User: The target is the bacterial FAD assembly factor SdhE: MSEELNDIDARRVCWHSRRGMLELDVILVPFAENKYLGLAEDDKRRYRDLLECEDPDLFAWFMEHQNPDDADFQRIVAVVLEYARSPK
The starting nanobody, numbered sequentially like the target, is: AVQLQASGGGFVQPGGSLRLSCAASGFYFSYSVMNWFRQAPGKEREFVSEIITKYDLTYYADSVKGRFTISRDNSKNTVYLQMNSLRAEDTATYYCAKEDLGSTYSDDIRYWGQGTQVTVSS

Here is the predicted structure of the unmutated complex.
């Protein structure tokens, strides 16, 4: 039961992480696929909330043109960027 | 490999100050969640402070708010803990840590450095 709910959540998050912009997709999709399920519940919620933001805001944050104003977005953006920048 | 080296501990009188440093390597420091923890003999390791290095976003345990300041220098891959108005109860080994966000094993969510001893006594 909890495994089924986690699978549904992870599949939905992966689907929402694909924005249709190459610059965002190369950052968000690998994170959703590889790291999302391992996050603490508060960070999972932060990521889900982040995905509700508009593409221009996400682009500005992940291309590091602007910083998020919100502390929860600042935390989760930093977490996603750490994964994206880490050697694989 | 993640390496964390804490330093700057020492012996200090009550009311005094010390500055701890944590030199880091093996990861992208500028995108990290970094912590200070401390452990007194016979007690559990306790949270002291946290910084999100990219945005300089900081958090403190209630017991140290207003006395301790966490900071970082992203060009030196170093986290600092400025400890002012030290008290006997601040005596502990202080540990620098890096959160491993995305681990599926909740018990081992941090990489730990070796500690540095802080002793506050008259």
């Amino acid at each position: 039961m909890s495994e089924e709910l986690n699978d549904i959540d992870a599949r939905r998050v992966c689907w929402h992480s694909r924005r249709g912009m190459l610059e965002l997709d190369v950052i968000l999709v690998p994170f959703a696929e590889n790291k999302y399920l391992g996050l603490a519940e508060d960070d999972k919620r932060r990521y889900r909330d982040l995905l509700e933001c508009e593409d221009p805001d996400l682009f500005a944050w992940f291309m590091e043109h602007q910083n998020p104003d919100d502390a929860d977005f600042q935390r989760i953006v930093a977490v996603v960027l750490e994964y994206a920048r880490s050697p694989k | 490999a993640v390496q964390l080296q804490a330093s700057g501990g020492g012996f200090v009188q009550p009311g005094g100050s010390l500055r701890l440093s944590c030199a880091a390597s093996g990861f992208y420091f500028s995108y990290s969640v970094m912590n200070w923890f401390r452990q007194a003999p016979g007690k559990e390791r306790e949270f002291v402070s946290e910084i999100i290095t990219k945005y300089d976003l900081t958090y403190y345990a209630d017991s140290v708010k207003g006395r301790f300041t966490i900071s970082r220098d992203n060009s030196k891959n170093t986290v600092y803990l400025q400890m002012n108005s030290l008290r006997a109860e601040d005596t502990a080994t202080y540990y620098c840590a890096k959160e491993d966000l995305g681990s599926t094993y909740s018990d081992d969510i941090r990489y730990w450095g070796q500690g540095t001893q802080v002793t506050v006594s008259s």
All structures and binding outcomes here are predictions, with no measurements behind them.

Binder S32, in CDR1, grazes target E82. Could S to F at position 32 give a tighter hold?

Model: No, the predicted hold is far looser. No reliable pose emerges, perhaps because the bulky ring lacks room.

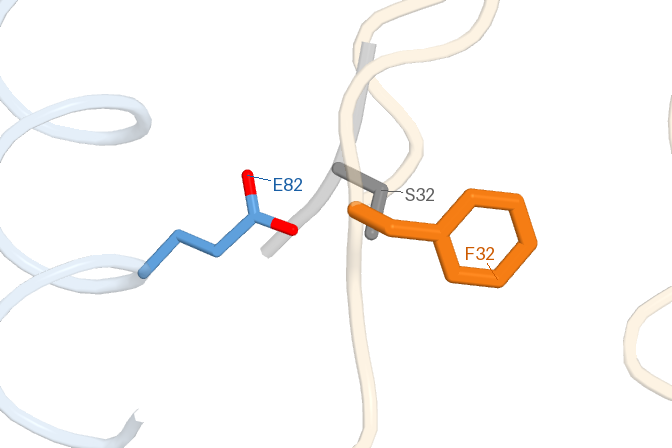
S to F at position 32 beside target E82, with the old side chain gray, the new orange and the target blue. These views use one predicted model apiece and draw its polar contacts as dashes; the text counts only contacts that most of the models share.

User: Binder Y31 hydrogen-bonds to target E64 and lies against E64, L81, E82 and R85. In CDR3, L101 rests on target V79 and T104 brushes target G38. Tell me whether combining Y to D at position 31, L to R at 101 and T to S at 104 affects binding.

Model: It seems to: predicted binding weakens greatly, with no dependable pose. Charging two packing positions may be costly, but no mutation can be singled out.

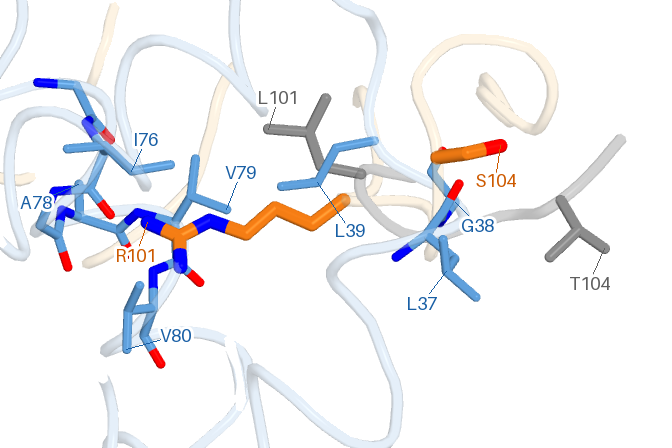
L to R at 101 and T to S at 104, overlaid on the earlier pose near target G38 and V79.

User: Binder V33 skims target R75. Would V to I at position 33 be an upgrade?

Model: Yes, a predicted upgrade, and the new running best. I33 lightly touches target R75 and V79, so its extra carbon may fill a small gap.

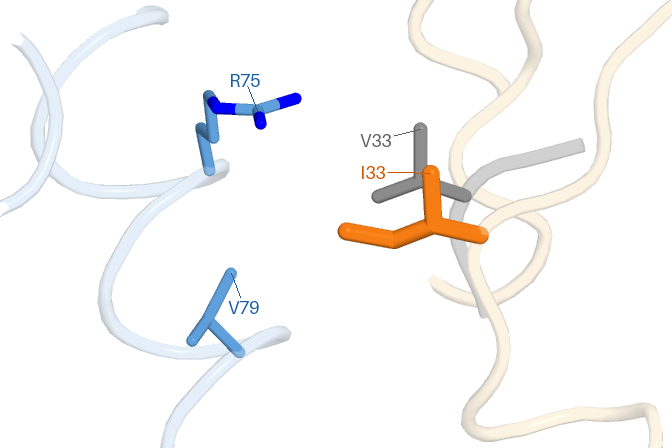
V to I at position 33, with target R75 and V79.

User: Binder S103 grazes target K35 and Y83. Could S to R at position 103 tighten the hold?

Model: No, the modelled hold is looser. R103 only brushes target G38, and its positive charge may be unwelcome near K35.

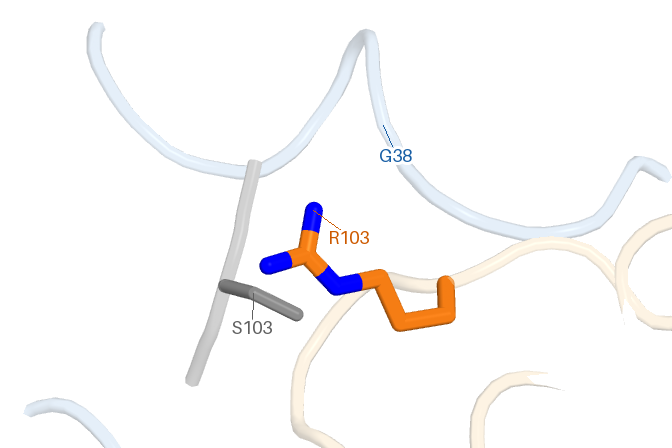
S to R at position 103 near target G38, with the old binder overlaid on the new pose.

User: Binder S32 brushes target E82. In CDR2, Y55 lies against target N67, P68, Q74 and A78, and L57 against target A71 and R75. Do S to A at position 32, Y to A at 55 and L to K at 57 together affect binding?

Model: They seem to: computed binding weakens sharply, without a credible pose. Losing the tyrosine's broad contact is a plausible cause, though this variant doesn't isolate it.

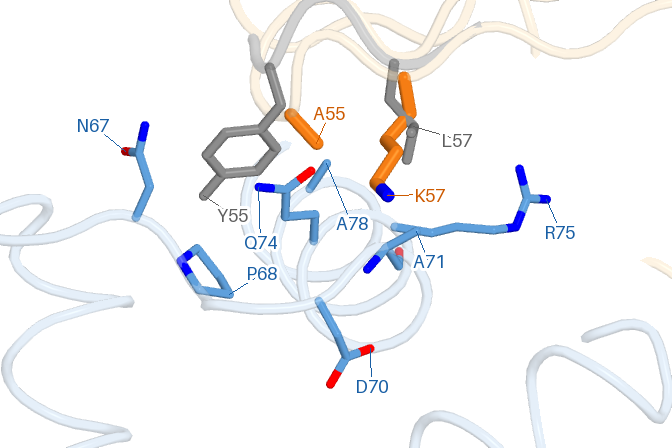
Y to A at 55 and L to K at 57, overlaid on the earlier pose near target P68, A71 and Q74.

User: Binder Y28, in CDR1, leans on target R85. Suppose someone swaps in Y to D at position 28. Is that an upgrade?

Model: Yes, a predicted upgrade that becomes the running best. D28 forms a salt bridge with target R85, which apparently outweighs binder Y31 losing its packing against target E82.

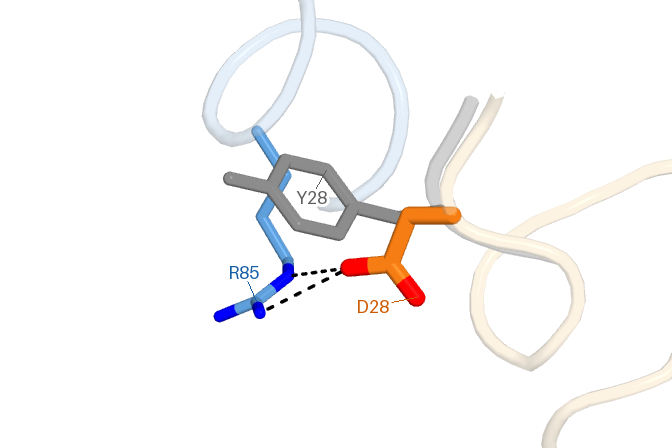
Y to D at position 28, with target R85.

User: Binder E99, in CDR3, just reaches target E82. Could E to L at position 99 tighten the hold?

Model: No, a looser hold is expected. L99 makes the same faint contact, so that doesn't explain it. In the starting design E99 pairs with target R75, an option leucine lacks.

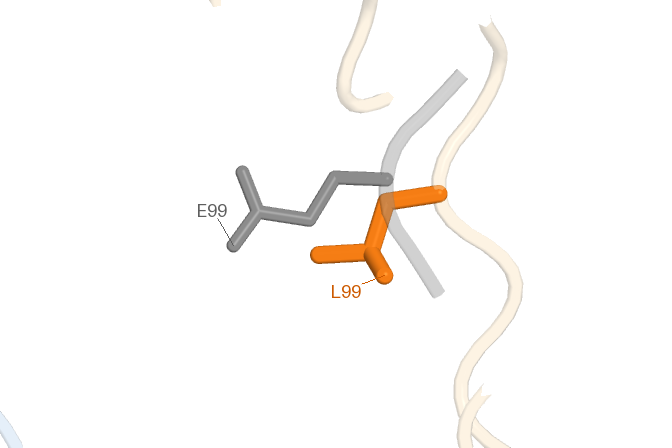
E to L at position 99, with no target residue close enough to draw.

User: Binder Y55 covers target N67, P68, Q74 and A78. Tell me whether Y to R at position 55 affects binding.

Model: It seems to: predicted binding is much weaker, and no trustworthy pose remains. A flexible, charged chain probably cannot replace a flat ring spanning the target's loop and helix.

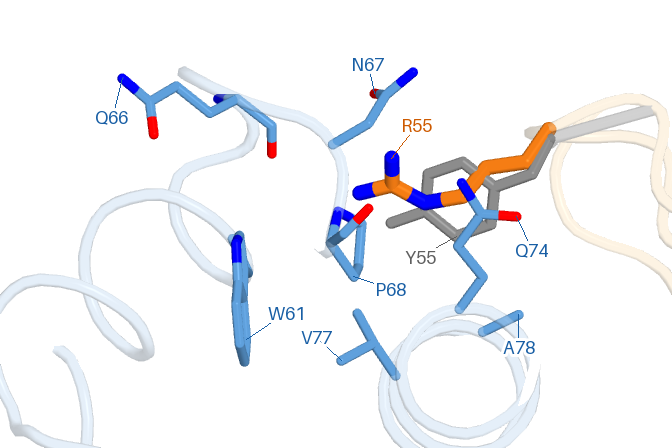
Y to R at position 55, overlaid on the earlier pose near target N67, P68, Q74 and A78.

User: Binder Y31 hydrogen-bonds to target E64 and sits against E64, L81 and R85. Would Y to N at position 31 be an upgrade?

Model: No, a large predicted downgrade. N31 merely grazes target E64, E82 and R85, and binder K54 stops packing against target L81. Asparagine is likely too short to supply either the hydrogen bond or the packing.

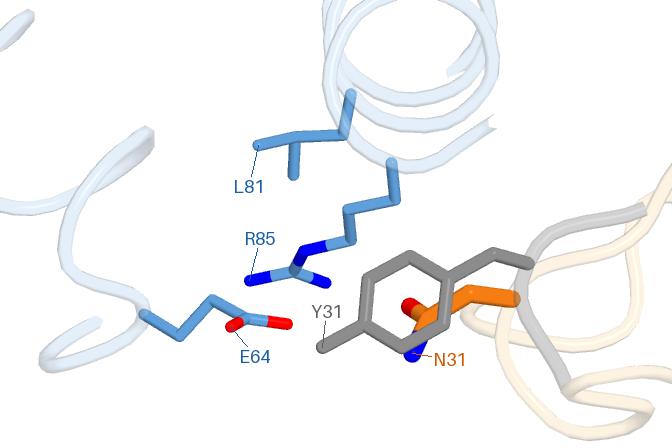
Y to N at position 31, with target E64, L81 and R85.

User: Binder L57 rests on target A71 and R75. Could L to F at position 57 give a tighter hold?

Model: No, the computed hold is far looser, and the pose is uncertain. Both side chains are hydrophobic, so size or shape may be the problem against this helix.

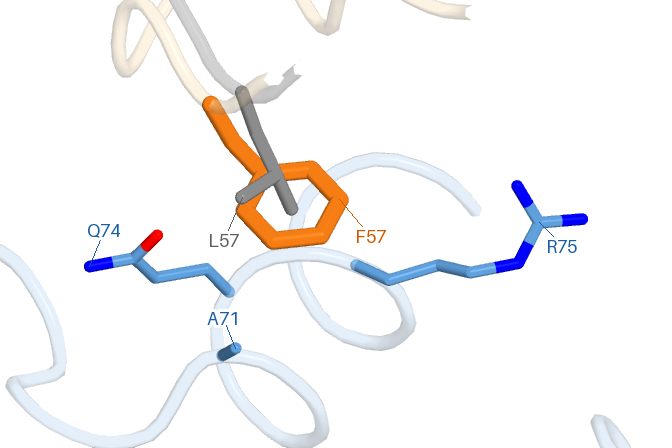
L to F at position 57, with target A71, Q74 and R75.

User: Binder Y59, in CDR2, skims target R75. Does Y to V at position 59 affect binding?

Model: It seems to: modelled binding weakens greatly. V59 has no lasting target contact, although binder E99 gains a salt bridge to target R75. The contacts don't explain so large a drop.

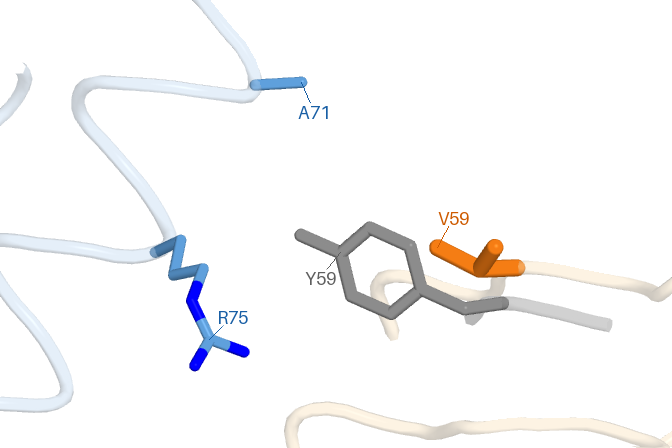
Y to V at position 59, with target A71 and R75.

User: Suppose that same lightly touching tyrosine goes from Y to G at position 59. Is that an upgrade?

Model: No, another large predicted downgrade. G59 makes no stable contact, and binder L57 loses its packing against target R75. Both replacements suggest the ring supports the surrounding interface.

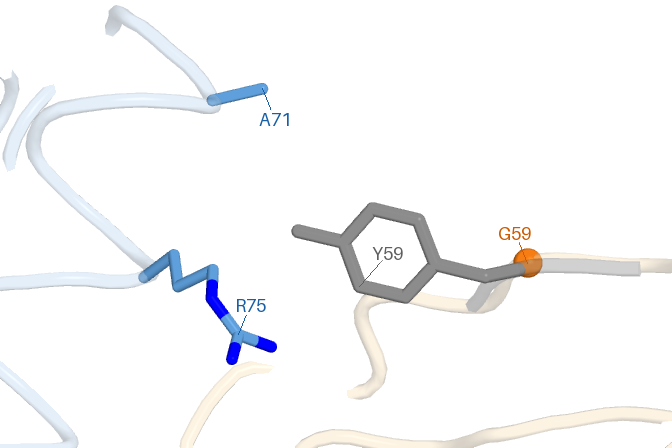
Y to G at position 59, with target A71 and R75.

User: Binder I52, in CDR2, presses on target R75. Could I to V at position 52 tighten the hold?

Model: Yes, the predicted hold is tighter, making this the running best. V52 only brushes target A78, but binder Y31 regains packing against target E82, and binder E99 salt-bridges target R75. The smaller residue may let its neighbours settle closer.

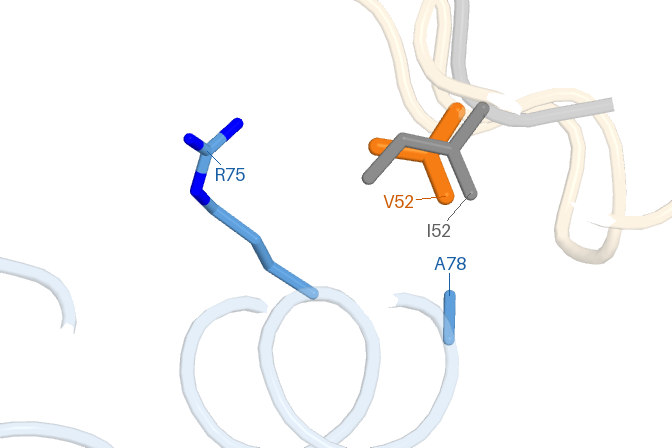
I to V at position 52, with target R75 and A78.

User: Binder T53 has no stable target contact, and D100 grazes target K35. Binder D108 salt-bridges target K35, hydrogen-bonds to target A40's backbone and sits near the target's like-charged D43. Do T to I at position 53, D to P at 100 and D to E at 108 together affect binding?

Model: They seem to: predicted binding improves, and all three join the running best. I53 and E108 have no lasting contacts, P100 brushes target E82, and binder L101 shifts from target V79 to E82. A reshaped CDR3 or less repulsion from D43 might offset the lost bonds, but individual contributions are unknown.

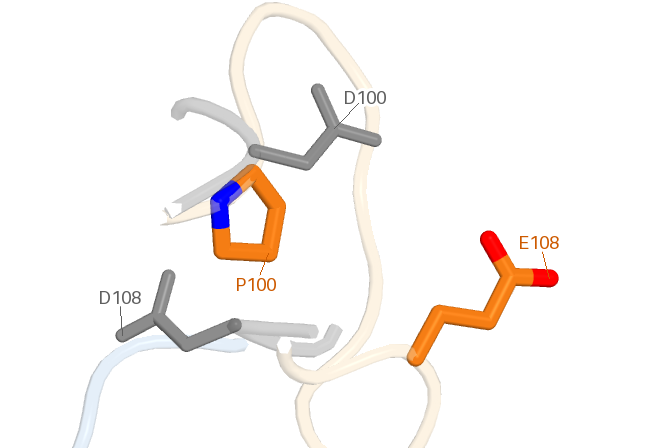
D to E at 108 and D to P at 100, with the old binder overlaid on the new pose and no target residue close enough to draw.

User: Binder Y55 still covers target N67, P68, Q74 and A78. Would Y to T at position 55 be an upgrade?

Model: No, a steep predicted downgrade. T55 keeps target N67 and Q74, hydrogen-bonding to the latter, and binder K54 gains a hydrogen bond to N67. These apparently cannot repay the packing lost at target P68 and A78, and between binder L57 and target R75.

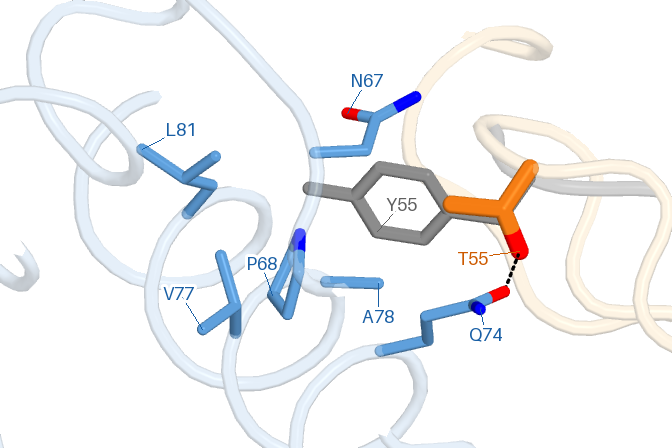
Y to T at position 55, with target N67, P68, Q74 and A78.

User: Binder T104 now has no consistent target contact. Could T to Q at position 104 tighten the hold?

Model: No, the expected hold stays similar, so the running best keeps T104. Q104 skims target K35 and G38, probably too lightly to matter.

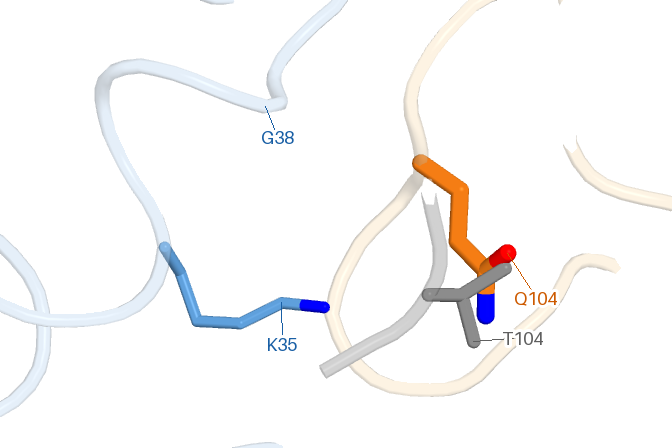
T to Q at position 104 near target K35 and G38, with the old binder overlaid on the new pose.

User: Which design is best overall, and what does this target want?

Model: The best carries D28, I33, V52, I53, P100 and E108, has a confidently modelled interface, and is predicted to bind far better than the start: AVQLQASGGGFVQPGGSLRLSCAASGFDFSYSIMNWFRQAPGKEREFVSEIVIKYDLTYYADSVKGRFTISRDNSKNTVYLQMNSLRAEDTATYYCAKEPLGSTYSDEIRYWGQGTQVTVSS

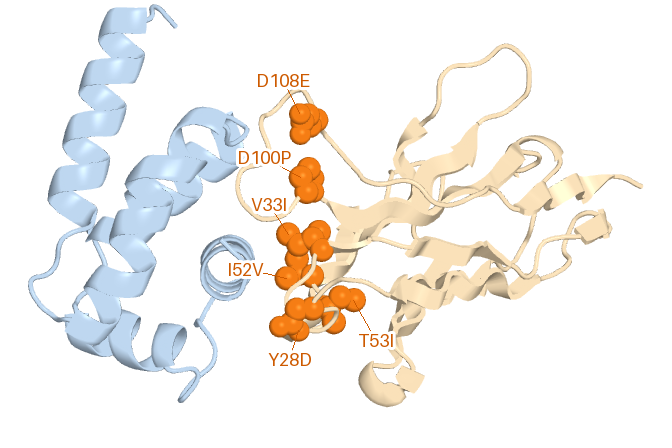
The final complex, with the target pale blue, the binder pale orange and side chains that differ from the start as orange spheres.

The predictions favor complementary charges: binder D28 with target R85, binder E50 and E99 with target R75, binder K54 with target E64, and binder K98 with target E82.

They also favor two binder tyrosines, Y31 against target E64, L81, E82 and R85, and Y55 across target N67, P68, Q74 and A78. Aliphatic binder residues line the helix, with I33 on target R75, L57 on target A71 and R75, and L101 on target E82, while position 52 prefers valine to isoleucine.

On the binder, they argue against shrinking Y31, Y55 or Y59, placing phenylalanine at 32 or 57, putting arginine at 55 or 103, and trading the acid at 99 for leucine.